Q: The target is a type II toxin-antitoxin system HicB family antitoxin from Cytophagales: MKQATYRVLLRKEPEGVYTAIVPSIPGCVTWGETIEEAIAMAREAAEGCLEVYAEKGIPIDDDSETFEYSINLPVAPLTDQAA

The starting nanobody, numbered sequentially along its chain, is: EVQLQASGGGLVQAGGSLRLSCAASGRTFRIYLSAWFRQAPGKEREFVTAINSDTGITSYTDSVKGRFTISRDNAKNTVYLEMNSLKPEDTAVYYCATSHIYMTEFMESPALFQYWGQGTQVTVSS

A: All structures and binding outcomes here are computed predictions, not measurements.

Q: Imagine a binder that differs from the starting design only by F29Y and Y102M. How would its affinity compare?

A: Predicted affinity is roughly unchanged. In CDR1, the new Y29 hydroxyl allows a hydrogen bond to target E15, while packing on target V17 is lost and contact with W31 stays. In CDR3, M102 still packs on target V29 and keeps their backbone hydrogen bond, which needs no particular side chain. The starting design remains the current lead.

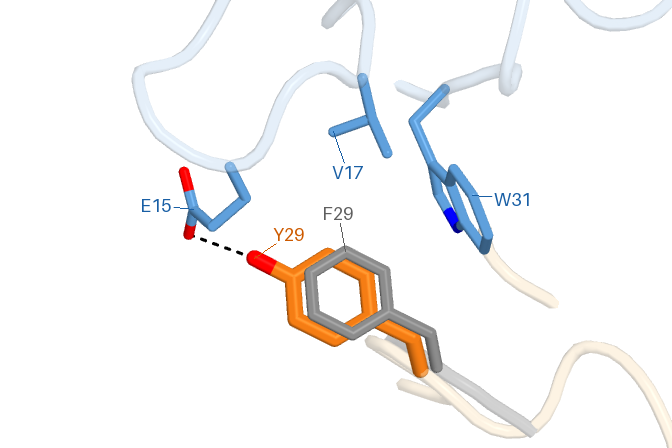
F29Y beside target E15, V17 and W31, with the old side chain gray, the new one orange and target residues blue. Throughout, dashed lines are the polar contacts of just the one model drawn; the discussion ignores those that don't recur across predictions.

Q: Do H100R and Q114N make the binder less effective?

A: No, it is predicted to be equally effective. In CDR3, R100 stays against target W31 and adds a salt bridge to target E37, while the shorter N114 nearly loses target E44. Binder R27 and S109 lose packing, and binder E1 lies near the similarly charged E37. Gains and losses may cancel, and neither substitution is kept.

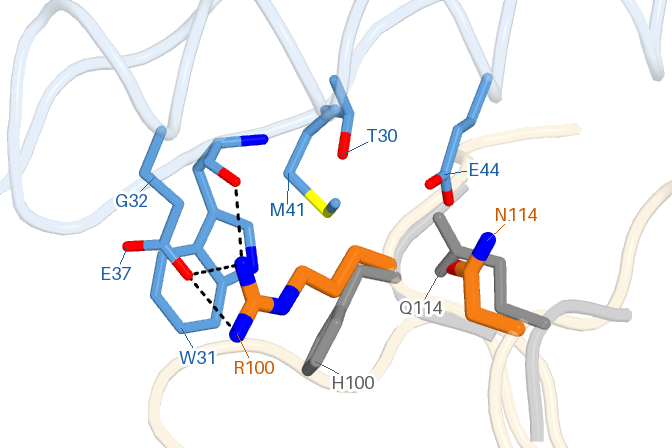
H100R and Q114N with target T30, W31, G32, E37, M41 and E44.

Q: Is the Y102S, E108D variant stronger or weaker than the current lead?

A: Neither, it is modelled about on par. Serine keeps the backbone bond to target V29 but loses the packing there. The shorter D108 in CDR3 gives up the salt bridge to target K56. These losses apparently cost little in this design, and the lead stays.

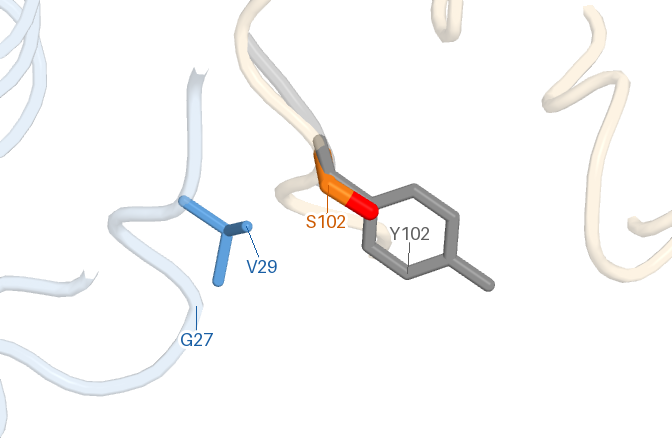
Y102S with target G27 and V29.

Q: Would I101V with A111G bind more weakly or more strongly?

A: Probably neither, with roughly equal binding predicted. Both substitutions trim CDR3 side chains facing a target helix, where I101 packs on A45 and A111 on G48 and E51. The variant's placement is too uncertain to say what becomes of those contacts, and it is set aside.

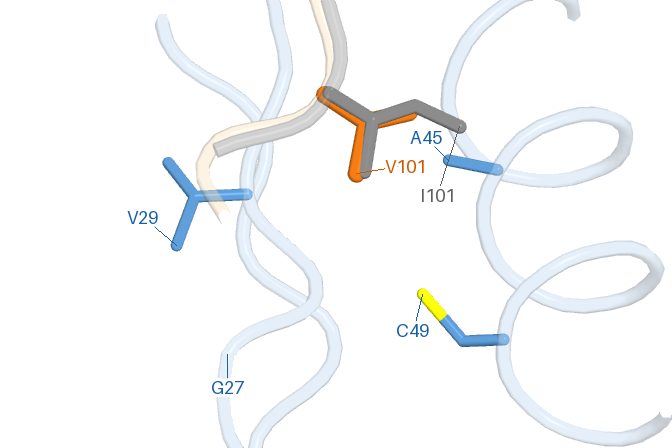
I101V with target G27, V29, A45 and C49.

Q: Imagine F106W paired with A111G. How would affinity compare?

A: It is expected to be comparable. Tryptophan covers the same target patch as phenylalanine, V52, Y53, K56 and I58, suggesting room for a larger ring at this CDR3 position. Without a side chain, G111 leaves target E51 and only grazes G48. The lead is unchanged.

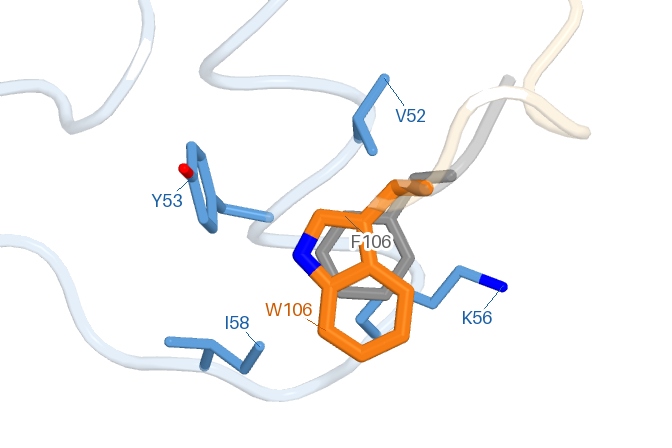
F106W with target V52, Y53, K56 and I58.

Q: Do R27Y and L112V make the binder less effective?

A: Yes, less effective, by prediction, so both are dropped. In the lead, R27 in CDR1 packs on target W31, bonds to its backbone and forms a salt bridge with target E37. L112 in CDR3 rests on target C49 and V52. Tyrosine lacks the charge and valine has less reach, but with no reliable pose, either could be responsible.

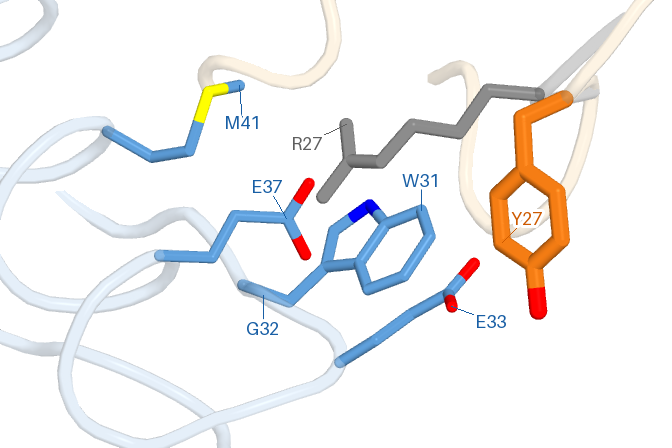
R27Y, laid onto the earlier design's pose, with target W31, G32, E33, E37 and M41.

Q: Is the Y102F, Y115D variant a stronger or weaker binder?

A: Neither, according to the prediction. F102 keeps the backbone bond to target V29 without the packing, and D115 in CDR3 loses a marginal contact with target M41. Binder H100 trades target W31 for hydrogen bonds to T30, F29 loses its bond to W31, and I101 gains target C49. The rearrangement seems to break even, and the lead stands.

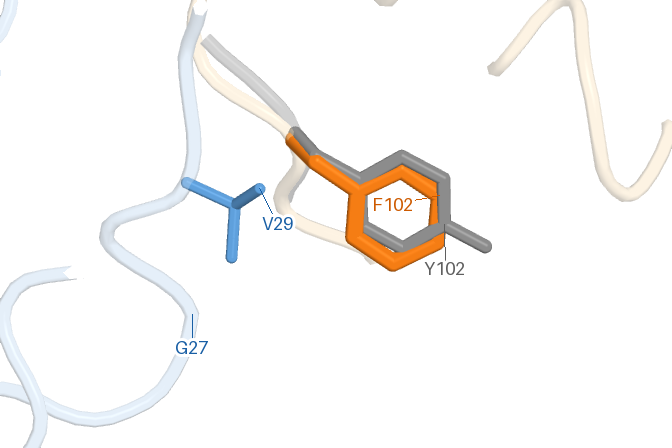
Y102F with target G27 and V29.

Q: Would R27N with F29P bind more weakly or more strongly?

A: Roughly equal binding is predicted. This removes the charge that pairs with target E37 and the ring lying on target E15, V17 and W31. The new pose is uncertain, so contacts cannot explain the tolerance, though R27 looks dispensable here. Neither substitution carries forward.

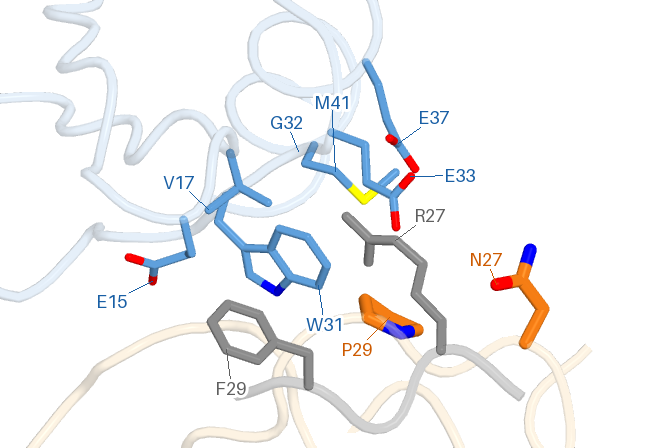
R27N and F29P with target E15, V17, W31, G32, E33, E37 and M41.

Q: Imagine the current lead with F106Y and P110R. How would affinity compare?

A: Predicted affinity is higher, and this becomes the current lead. Y106 packs on the same target V52, Y53, K56 and I58, while position 110 in CDR3 has no lasting target contact before or after. A hydroxyl may suit the patch's polar edge, or removing proline may relax the loop, but the contacts do not settle it.

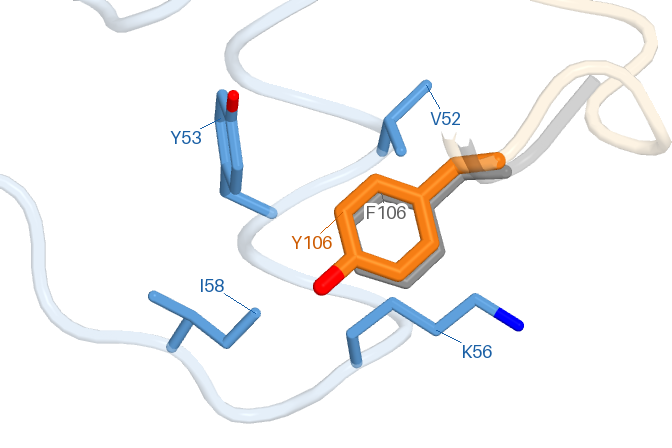
F106Y with target V52, Y53, K56 and I58.

Q: Do Y32M and Y102L make the binder less effective?

A: No, it is modelled as equally effective. In CDR1, M32 packs on target V29 and W31, where tyrosine only brushed W31. L102 preserves both the backbone bond and the packing at V29. Binder R27 gains a salt bridge to target E33, but R30 loses its bridge to target E15 and L112 leaves target C49. The lead holds.

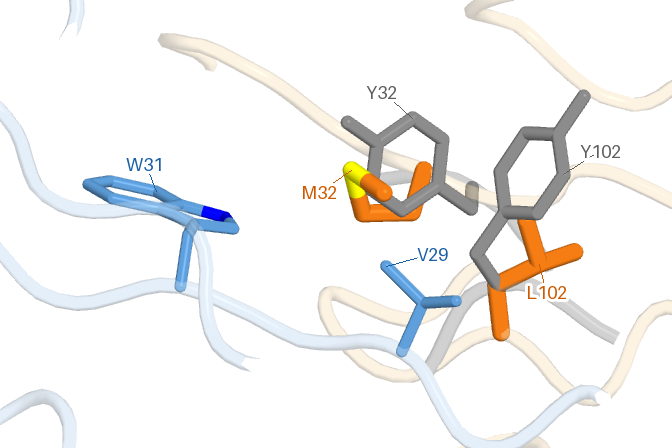
Y102L and Y32M with target V29 and W31.

Q: Is the R30N, Y106F variant stronger or weaker?

A: Weaker, by prediction, and it is discarded. The lead's R30 in CDR1 forms a salt bridge with target E15, bonds to T19 and lies against W31. Short, neutral asparagine is unlikely to do all that. However, Y106F also reverses part of the earlier improving pair, and no dependable pose shows which matters.

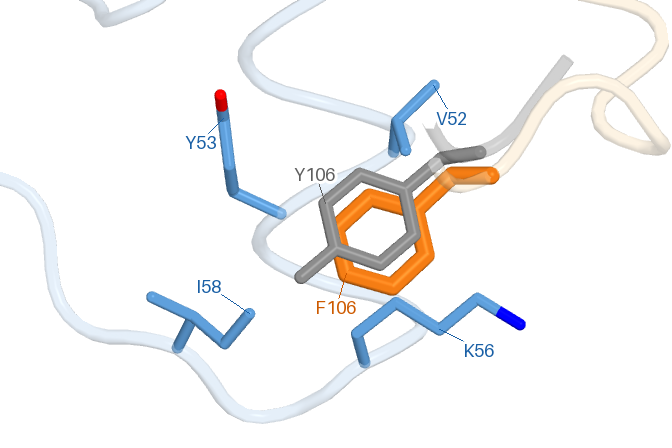
Y106F with target V52, Y53, K56 and I58.

Q: Would Y102H with L112M bind more weakly or more strongly?

A: More weakly, most likely, in the prediction, so the lead stays. Histidine puts a polar ring by hydrophobic target V29, and methionine replaces the branched leucine on target C49 and V52. The pose is unresolved. Both rounds altering L112 fare worse, hinting that leucine fits there, though neither isolates it.

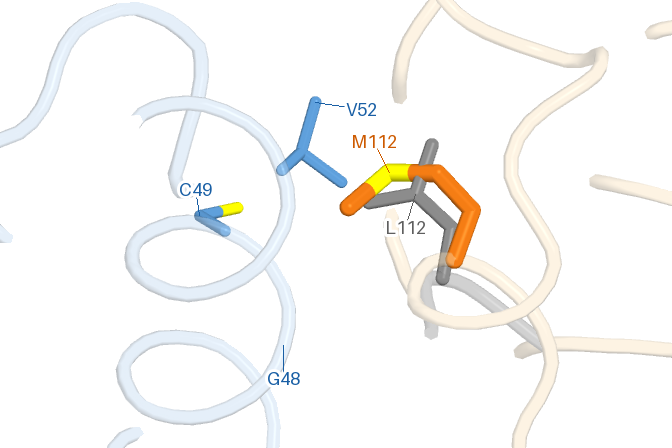
L112M with target G48, C49 and V52.

Q: Imagine the current lead with Y102L and S109G. How would affinity compare?

A: Predicted affinity is far higher, making this the current lead. L102 retains the backbone bond and packing at target V29, while G109 in CDR3 nearly releases target V52. Binder Y32 now packs across target V29, T30 and W31. Perhaps the smaller leucine and flexible glycine let the loops settle together. Y102L brought no gain alongside Y32M, so it cannot take sole credit.

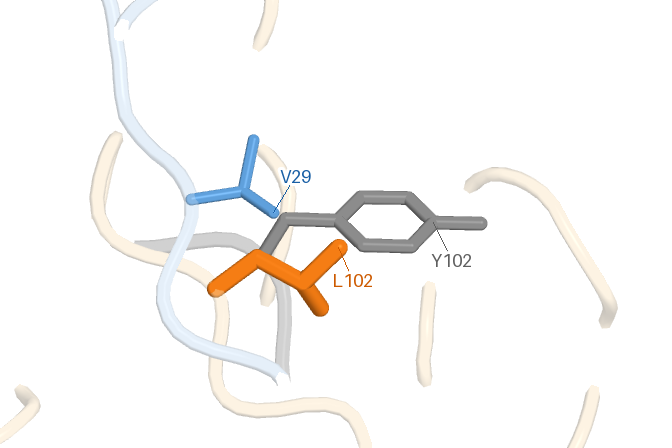
Y102L with target V29.

Q: Do F29P and L102S make the binder less effective?

A: Yes, much less effective in the prediction, and both are dropped. P29 keeps target W31 but loses E15 and V17. S102 still bonds to and touches target V29, yet binder Y32 loses V29 and T30, and R27 loses its W31 packing. New contacts from binder H100 and I101 apparently fail to compensate. Proline at 29 and serine at 102 were each tolerated earlier, so context seems to matter.

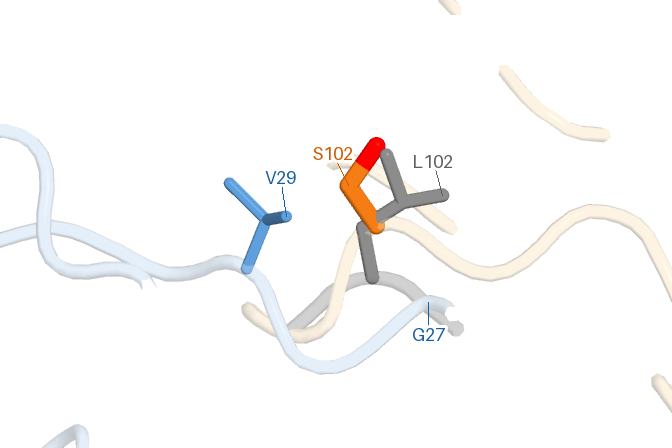
L102S with target G27 and V29.

Q: Is the R30Y, E105S variant stronger or weaker?

A: It is predicted to be far weaker, so the lead stands. Y30 keeps target W31 and adds V17, but its salt bridge to target E15 becomes a hydrogen bond, and the T19 bond goes. In CDR3, S105 exchanges packing on target P26 and Y53 for a hydrogen bond to Y53. Both rounds replacing R30 suffer, suggesting its charge helps, though the lost packing could also contribute.

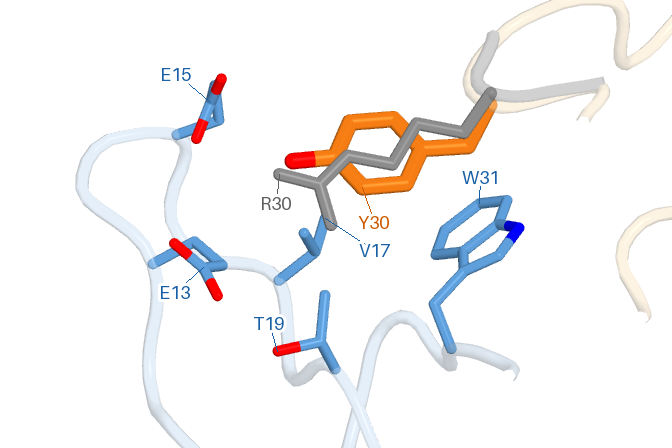
R30Y with target E13, E15, V17, T19 and W31.

Q: Would L102S with E108D bind more weakly or more strongly?

A: Far more weakly, the prediction says, and neither is kept. S102 holds its target V29 contacts and D108 still pairs with target K56. However, binder T104 loses its backbone bond and packing with target G27, and I101 leaves target M41, while Q114 gains a bond to target E44. Serine and aspartate here were harmless in the starting design, so leucine may support a CDR3 arrangement particular to this lead.

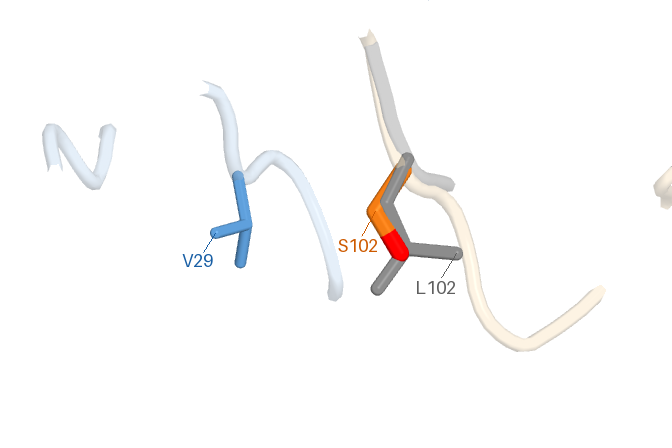
L102S with target V29.

Q: Which design is best overall?

A: The one carrying Y102L, F106Y, S109G and P110R. It is predicted to bind far better than the start, with moderate confidence in its interface: EVQLQASGGGLVQAGGSLRLSCAASGRTFRIYLSAWFRQAPGKEREFVTAINSDTGITSYTDSVKGRFTISRDNAKNTVYLEMNSLKPEDTAVYYCATSHILMTEYMEGRALFQYWGQGTQVTVSS

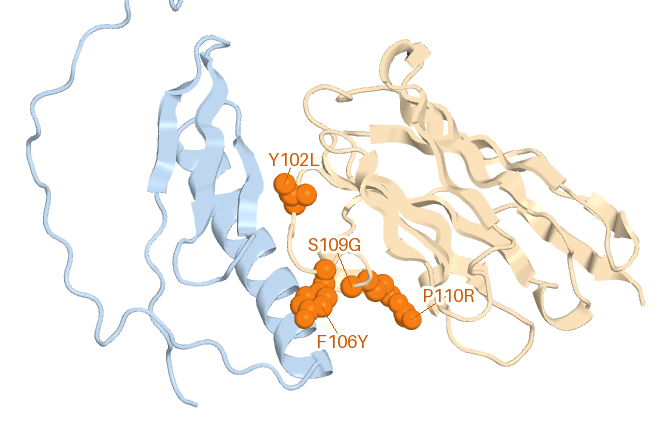
The final complex, with the target pale blue, the binder pale orange and side chains differing from the start as orange spheres.

Q: What does this target want from a binder?

A: The predictions favor covering the target strand from V29 to W31. Binder R27, F29, R30, Y32 and H100 gather around W31, with the arginines reaching acidic target E37 and E15. Arginine at 30 has better support than at 27. In CDR3, binder L102 and T104 make backbone bonds to target V29 and G27, with leucine at 102 favored in the company of G109.

On the target's helical face, the predictions favor hydrophobic side chains at binder 101, 103 and 112, against M41, A45, C49 and V52. They also favor an aromatic at 106, on target V52, Y53, K56 and I58, best seen as tyrosine alongside R110. Binder E105 packs on target P26 and Y53, and E108 pairs with K56.

Avoid replacing R30 or L112, or shrinking L102 to serine in the final loop. Since every round changes a pair, these single-position preferences remain inferences.